The target is a NifU family protein from Saccharopolyspora, possibly a single domain of it.

Target sequence: MGDRLDDAALEQRLALLDQLLEQVEQSPGPATRAALEAVRLLTGVYGEALARVLRHVPADVLEDFRSDELLRHLLVLHGLDPDSVVDRVQRAVAELTARLEPEGVQVRLLGVADGTARLRVAAAGCGCGRSAEAVQQAITETVLALAPELDQVRVELEQRTEPAAAPIPVDAVLSRVRSAR

Starting nanobody, numbered sequentially along the chain: EVQLVESGGGLVQPGGSLRLSCAASGRLLFIYRMGWYRQAPGKGRELVAGIDGDTGSTGYADSVKGRFTISRDNAKNTLYLQMNSLRPEDTAVYYCAFKKWPLSLSSPYFKRYWGQGTLVTVSS

This is the structural model for those sequences.
Amino acid sequence: MGDRLDDAALEQRLALLDQLLEQVEQSPGPATRAALEAVRLLTGVYGEALARVLRHVPADVLEDFRSDELLRHLLVLHGLDPDSVVDRVQRAVAELTARLEPEGVQVRLLGVADGTARLRVAAAGCGCGRSAEAVQQAITETVLALAPELDQVRVELEQRTEPAAAPIPVDAVLSRVRSAR
Amino acid sequence: EVQLVESGGGLVQPGGSLRLSCAASGRLLFIYRMGWYRQAPGKGRELVAGIDGDTGSTGYADSVKGRFTISRDNAKNTLYLQMNSLRPEDTAVYYCAFKKWPLSLSSPYFKRYWGQGTLVTVSS
């Protein structure tokens, strides 16, 4: 039994594993194939163990698991997040609405189909301090963090209909991958 | 870095068929999803079809449903796109992409590998 890892030490070990696995994945040979298969089998066994633990966990405790960054990551990695992709996208929209409301930006989910989430963005106009690219990037990052199985996020602009002279909507841009760097 | 190489593109008449292949130069762990994208001249890259790494569940763009079939060979780390009933509007450079789930918590996105593209031209 070893010492527990704090968050910084855990992140460092996971980053090192990514790096080492990338090196092995590029290397030819039967020993490399065997090593990668061993890693795949080992992670699969621990994934199954996690799945079996979850069968004994009440719904309120499972919600606490989702608030932990590592546990949420592992739940998604092993396909054990009980929310449907639609539920997770809806949760992402709720987070975006709370974060972007002070800037006059409204986000609405149009649908999720065939690996694509489609969203509509309505904005109050300039003077909010954010560029259209920044808003679109924030939307894409948030949706993909909660629904990583998606192939793309499409953001559609909606120009707000004005009963009087009102500001111009600000949003216009395709999703961008935010570098994990 | 593992490289993806597409093949199978070419010139074909409307109504014809092509089969695209995408092979990885190495073996990637934790492939979450694989997909075919296309880019017509003057347009952005769009999703054509995707397939889940774990479940094999597939999804298609509306414009290709019923005509295109995505499939994979897990043993060979190879992705395929069968394209039937081709139309002039299917003319594009087709790219494959693999999404790998990183273990790092500092990365909010899948790491995506892209191929170099293969040209498909549908014309009389």
């Amino acid at each position: 039994m070893g010492d527990r890892l704090d968050d910084a030490a855990l992140e460092q070990r996971l980053a090192l594993l990514d790096q080492l696995l990338e090196q092995v994945e590029q290397s030819p040979g039967p020993a490399t194939r065997a090593a990668l298969e061993a890693v795949r089998l080992l992670t699969g066994v621990y994934g199954e163990a996690l799945a079996r633990v979850l069968r004994h966990v009440p719904a309120d405790v499972l919600e606490d698991f989702r608030s932990d960054e590592l546990l949420r990551h592992l739940l998604v990695l092993h396909g054990l997040d009980p929310d449907s992709v639609v539920d997770r996208v809806q949760r992402a929209v709720a987070e975006l609405t709370a974060r972007l409301e002070p800037e006059g930006v409204q986000v609405r989910l149009l649908g999720v189909a065939d690996g694509t989430a489609r969203l509509r963005v309505a904005a109050a106009g300039c003077g909010c301090g954010r560029s259209a690219e920044a808003v679109q990037q924030a939307i894409t990052e948030t949706v993909l963090a909660l629904a990583p199985e998606l192939d793309q996020v499409r953001v559609e602009l909606e120009q707000r209909t004005e009963p009087a002279a009102a500001p111009i909507p600000v949003d216009a841009v395709l999703s961008r991958v935010r570098s994990a760097r | 870095e593992v490289q993806l190489v597409e093949s199978g593109g070419g010139l074909v008449q409307p109504g014809g068929s092509l089969r695209l292949s995408c092979a990885a130069s190495g073996r990637l762990l934790f492939i979450y999803r694989m997909g075919w994208y296309r880019q017509a001249p003057g347009k952005g890259r769009e999703l054509v079809a995707g397939i889940d790494g774990d479940t094999g569940s597939t999804g298609y763009a509306d414009s290709v449903k019923g005509r295109f079939t995505i499939s994979r060979d897990n043993a060979k780390n190879t992705l395929y796109l069968q394209m039937n009933s081709l139309r002039p509007e299917d003319t594009a450079v087709y790219y494959c992409a693999f999404k790998k789930w990183p273990l790092s918590l500092s990365s909010p996105y899948f790491k995506r590998y892209w191929g170099q593209g293969t040209l498909v031209t549908v014309s009389s």

None of these binders has been made or tested, and all structures and binding effects are computed predictions.

The first design carries F30H, replacing a CDR1 phenylalanine that rests against target Thr43. F30H is predicted to weaken binding greatly. The model finds no reliable placement for the nanobody, so the histidine's contacts are unknown. A smaller, more polar ring probably serves this packing role poorly. The starting design remains the running best.

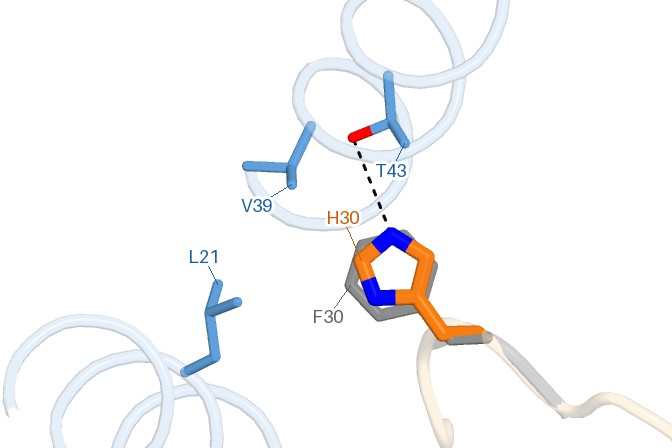
F30H with target Leu21, Val39 and Thr43; in the close-ups, the old side chain is gray, the new one orange and the target's residues blue. Throughout, dashed lines are the polar contacts of just the one model drawn; a bond that most other predictions lack is treated as absent in the text.

Next comes L28K, at a binder leucine that only grazes target Glu25. This CDR1 mutation sharply weakens predicted binding to the target and is dropped. Although a lysine might seem a natural partner for the glutamate, no dependable complex emerges. The leucine's slight contact does not explain so large a loss.

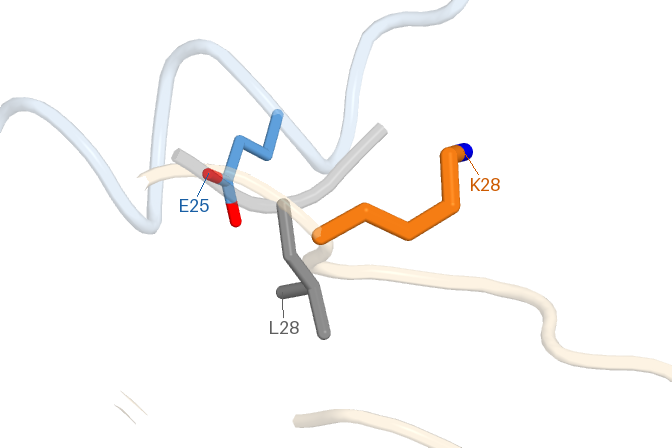
L28K beside target Glu25.

In R27Y+G50S, binder Arg27 starts with a salt bridge to target Glu37 but lies near the like-charged Arg40, while binder Gly50 scarcely reaches target Asp151. Relative to the running best, the pair seems to leave predicted complex formation about the same. Tyr27 packs against target Leu36 and hydrogen-bonds to Glu37, and Ser50 hydrogen-bonds to Asp151. These gains may simply offset the lost salt bridge. Neither mutation is kept.

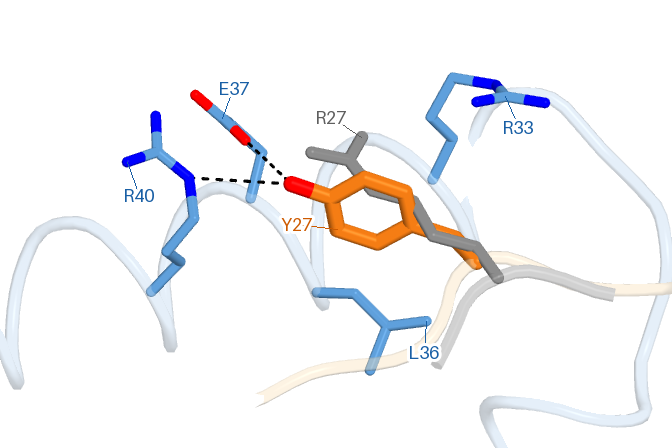
R27Y with target Arg33, Leu36, Glu37 and Arg40.

L103N+Y109V alters CDR3. Binder Leu103 lies against Leu14, Leu17 and Asp18 on a target helix, with a backbone hydrogen bond to Asp18, and binder Tyr109 meets target Leu144. This variant's predicted binding is far weaker than that of the running best, which stands. No convincing pose is found. A polar amide is a plausible misfit among leucines, but the valine may also contribute.

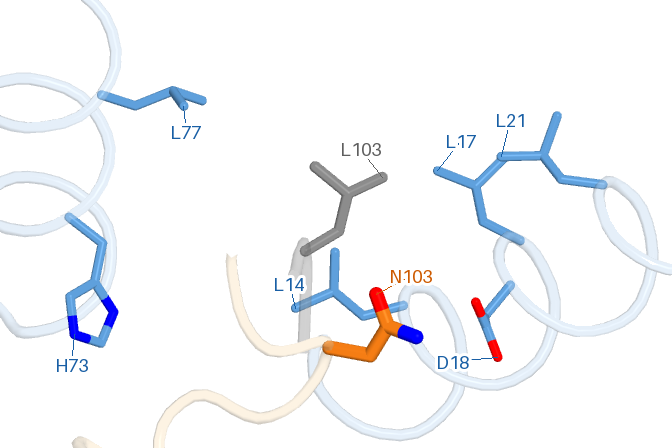
L103N with target Leu14, Leu17, Asp18, Leu21, His73 and Leu77.

W101P+K111V also lies in CDR3. Binder Trp101 covers target His73, Val76, Leu77 and Pro148 and hydrogen-bonds to His73, while binder Lys111 forms a salt bridge with target Glu22. Predicted binding goes down steeply, and the pair is discarded. The complex cannot be modelled with confidence. Losing a broad ring, constraining the backbone with proline and removing a charge pair could each be responsible.

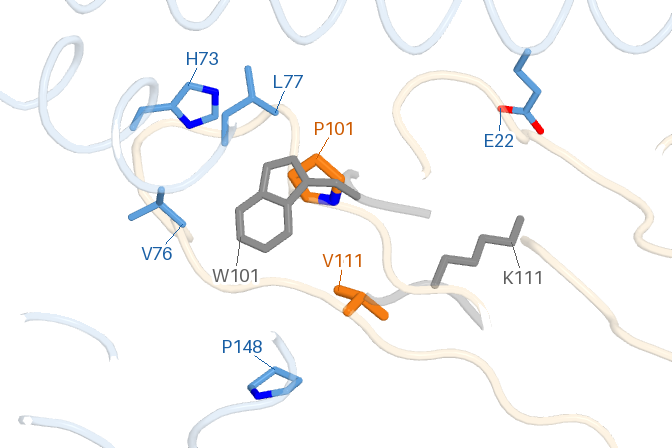
W101P+K111V with target Glu22, His73, Val76, Leu77 and Pro148.

G59S+W101F changes the same tryptophan along with a CDR2 glycine that just brushes target Asp114. The prediction for this pair is that binding is up, and it becomes the running best. Ser59 now packs against Asp114, Phe101 retains target Val76 and Leu77, and binder Leu29 gains contact with target Leu21. The tryptophan's hydrogen bond appears dispensable when an aromatic ring still covers the hydrophobic patch, though the gain cannot be assigned to either mutation.

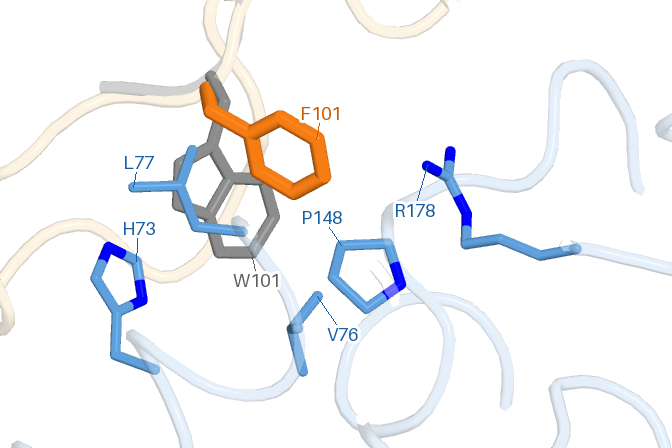
W101F with target His73, Val76, Leu77, Pro148 and Arg178.

The next design is R27Q+L103H. Binder Arg27 now rests on target Leu36, near the positive charge of target Arg33, and binder Leu103 still meets target Leu14, Leu17 and Asp18. R27Q+L103H is expected to weaken binding severely and is set aside. Its pose is too uncertain to interpret. This is another polar replacement of Leu103, which suggests that the helix favors a hydrophobic partner, although again a second mutation clouds the reading.

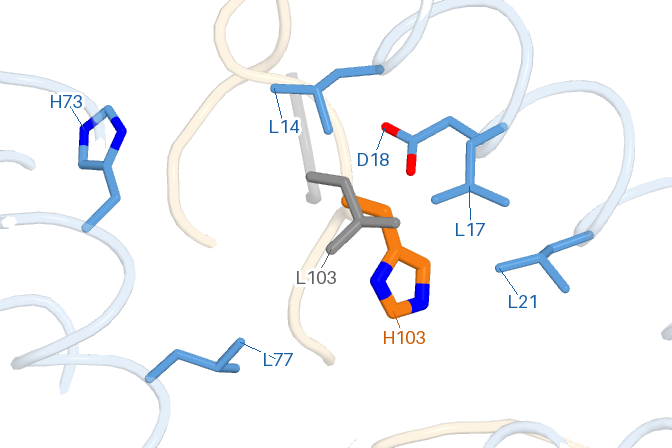
L103H with target Leu14, Leu17, Asp18, Leu21, His73 and Leu77.

K99W replaces a binder lysine that hydrogen-bonds to the backbone of target Glu149 and Leu150 and forms a salt bridge with Asp151. This CDR3 mutation greatly weakens modelled binding to the target, so the lysine stays. No trustworthy pose remains. A slender side chain with a positive tip suits the carbonyls and acids of this loop, and a bulky, neutral indole probably cannot stand in for it.

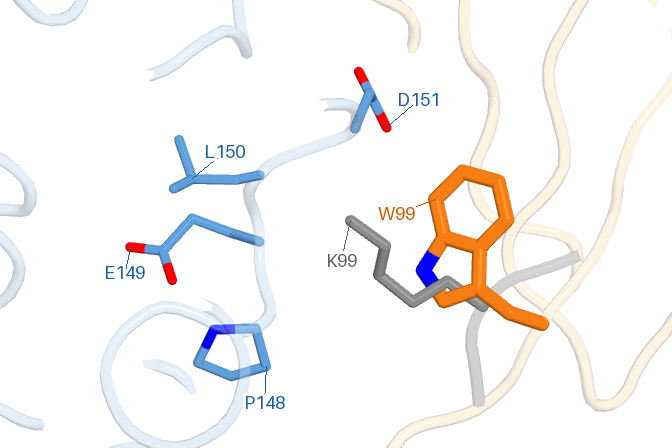
K99W with target Pro148, Glu149, Leu150 and Asp151.

Y32L+Y109P replaces two binder tyrosines, Tyr32 against target Glu149 and Tyr109 against target Leu144. Relative to the running best, the pair seems to favor complex formation in the prediction, and both mutations are carried forward. Leu32 settles on target Pro148, Pro109 touches Leu144 and Ala145, and binder Lys99 gains a hydrogen bond to the Pro148 backbone. Compact nonpolar side chains may fit this helix end and loop more closely, and proline may steady CDR3. Their separate contributions are unknown.

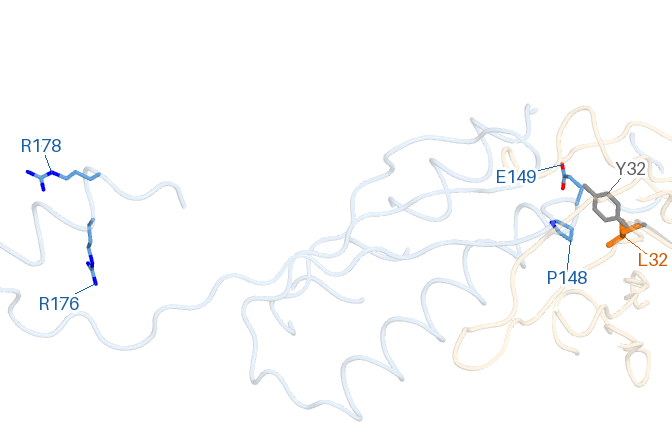
Y32L with target Pro148, Glu149, Arg176 and Arg178.

In S59Q+R112Y, binder Ser59 starts against target Asp114 with a hydrogen bond to Asp151, which binder Arg112 only skims. Computed binding for this variant is much weaker than that of the running best, and it is not adopted. Neither new side chain holds a lasting contact. The nanobody shifts, its N-terminus leaving target Glu25 and Gln26 as its Arg27 pairs with target Asp18. Glutamine may be too long for the serine's niche, but the tyrosine could also drive the shift.

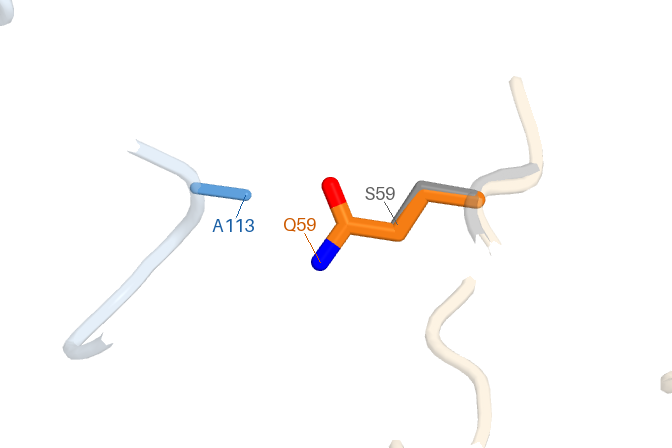
S59Q near target Ala113, with the old binder superimposed on the new pose.

S104T+F110L returns to CDR3. Binder Ser104 hydrogen-bonds to target Glu11, touches Ala15 and bonds through its backbone to Asp18, while binder Phe110 lies on target Leu144. Predicted binding goes down, and the running best is unchanged. Thr104 keeps only the Ala15 contact, Leu110 meets target Pro148 and Glu149 instead, and the binder's N-terminal contacts are lost again. Threonine preserves the hydroxyl, but its branch may spoil the hydrogen-bond geometry; the move away from Leu144 may matter too.

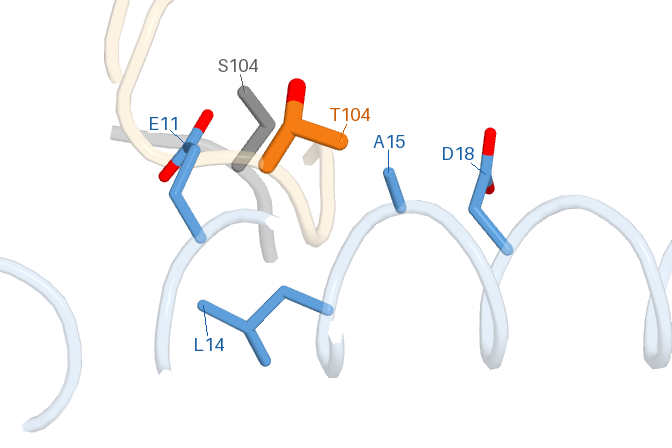
S104T with target Glu11, Leu14, Ala15 and Asp18.

P102R changes a CDR3 proline whose contact is a backbone hydrogen bond to target His73. Here the prediction is that binding is up, making this the running best. Arg102 keeps that bond, and binder Ser104 adds a backbone bond to His73 while leaving target Ala15. The arginine forms no salt bridge, so its contacts do not explain the gain. Removing proline may let the loop adjust, or the positive charge may suit the nearby acidic helix.

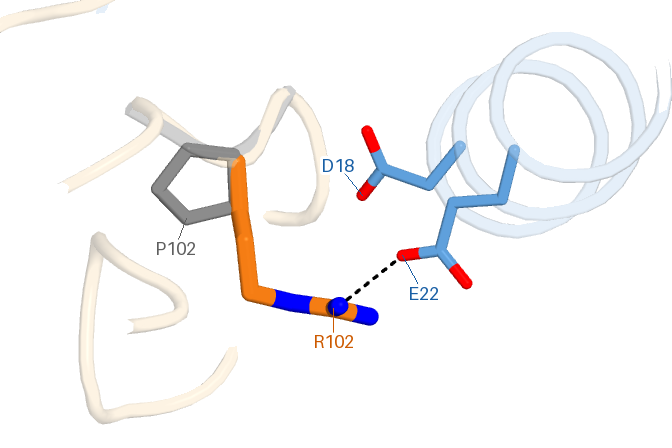
P102R with target Asp18 and Glu22.

F101T replaces the binder ring that now spans target His73, Val76 and Leu77. F101T is predicted to weaken binding substantially and is rejected. Threonine reaches only Leu77, the pose moves, and binder Phe30 loses its own contact with Leu77. Because this mutation stands alone, it is good evidence that a small polar side chain cannot cover the patch.

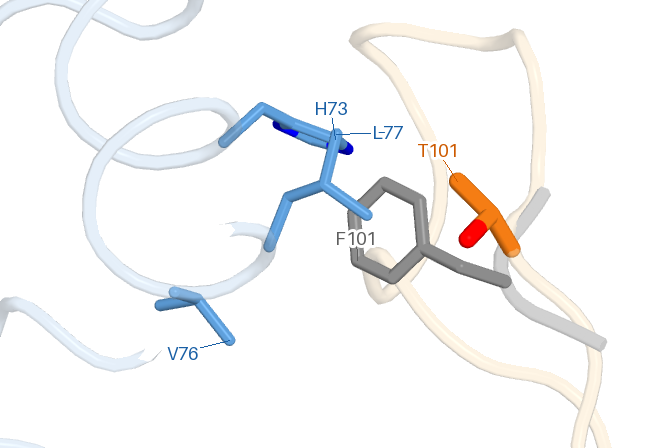
F101T with target His73, Val76 and Leu77.

S59K+S104Y exchanges two binder serines. Ser59 hydrogen-bonds to target Asp151 and the Asp114 backbone, while Ser104 bonds to target Glu11 and, through its backbone, to Asp18 and His73. Together these CDR mutations strongly weaken predicted binding to the target, so both serines stay. Lys59 forms a salt bridge with Asp151 but gives up Asp114. Tyr104 packs on Ala15 and Asp18 and keeps only the hydrogen bond to His73. The new contacts apparently fail to repay the loss of short, well-placed hydrogen bonds.

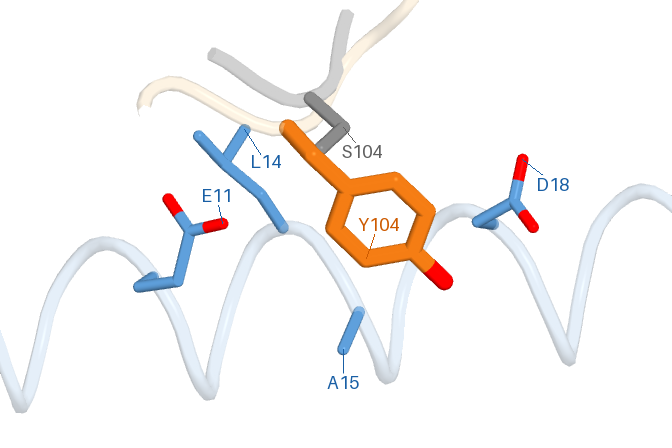
S104Y with target Glu11, Leu14, Ala15 and Asp18.

K99W+F101W combines two tryptophans. Binder Lys99 currently bonds to the backbone of target Pro148 and Leu150, and binder Phe101 covers target His73, Val76 and Leu77. Relative to the running best, the pair seems to strongly disfavor complex formation in the model, and it is dropped. In a shifted pose, Trp101 meets target Leu14, His73, Leu74 and Leu77, but Trp99 finds no stable partner. K99W is the likelier cause, since it is damaging alone and the starting design accommodates Trp101.

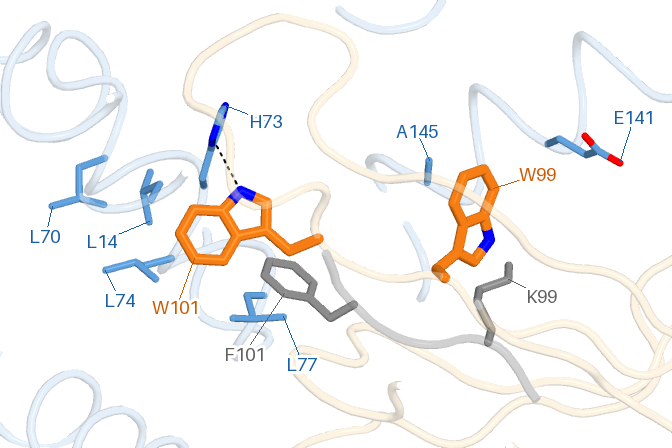
K99W+F101W with target Leu14, Leu70, His73, Leu74, Leu77, Glu141 and Ala145.

L29F+F101N pairs the Phe101 position with binder Leu29, which nestles among target Leu21, Leu36, Val39 and Arg40 and bonds through its backbone to Glu25. This variant's expected binding is far weaker than that of the running best, and it is not kept. Phe29 preserves these contacts except Leu36, whereas Asn101 reaches only target Leu77. The resemblance to F101T points toward the lost ring, though L29F may add to the cost.

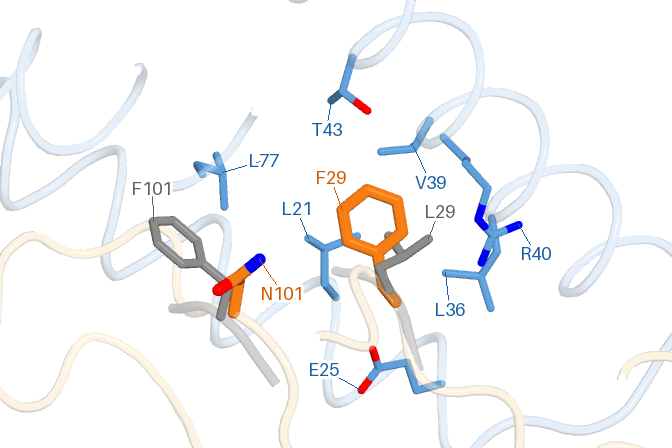
L29F+F101N with target Leu21, Glu25, Leu36, Val39, Arg40, Thr43 and Leu77.

The best design overall carries Y32L+G59S+W101F+P102R+Y109P. It has a confidently modelled interface and is predicted to bind far better than the starting nanobody.

Final sequence: EVQLVESGGGLVQPGGSLRLSCAASGRLLFILRMGWYRQAPGKGRELVAGIDGDTGSTSYADSVKGRFTISRDNAKNTLYLQMNSLRPEDTAVYYCAFKKFRLSLSSPPFKRYWGQGTLVTVSS

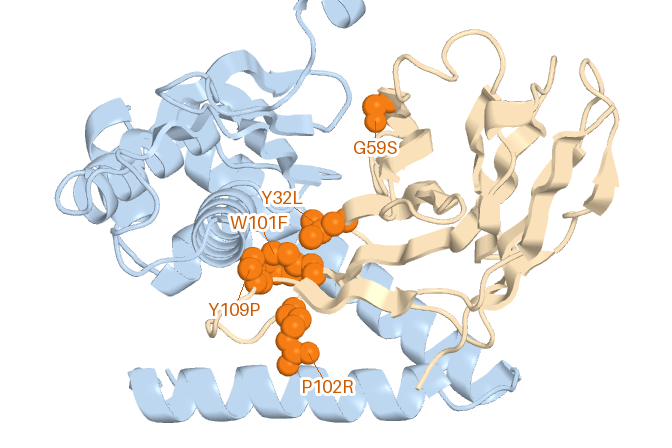
The final complex, with the target in pale blue, the binder in pale orange and the side chains that differ from the start as orange spheres.

The predictions favor a binder that covers the hydrophobic faces of this target's helices. That means an aromatic ring at binder position 101 over target His73, Val76 and Leu77, phenylalanine at 30 against Thr43 and Leu77, and probably leucine at 103 against Leu14 and Leu17. Binder Leu29 and Leu105 extend this packing in the best design. Near target Ala145 and Pro148, the compact pair of binder Leu32 and Pro109 is preferred to two tyrosines.

Around the acidic edges, the predictions favor lysine at binder position 99 for the target's 148–151 loop and arginine over proline at 102. Serine appears to suit position 59, by target Asp114 and Asp151, and position 104, by Glu11 and Asp18. The changes to avoid are small or polar side chains on the hydrophobic patches, tryptophan at 99, lysine at 28 and, more tentatively, larger replacements for the two serines. An opposite charge nearby or an added contact does not by itself ensure better predicted binding.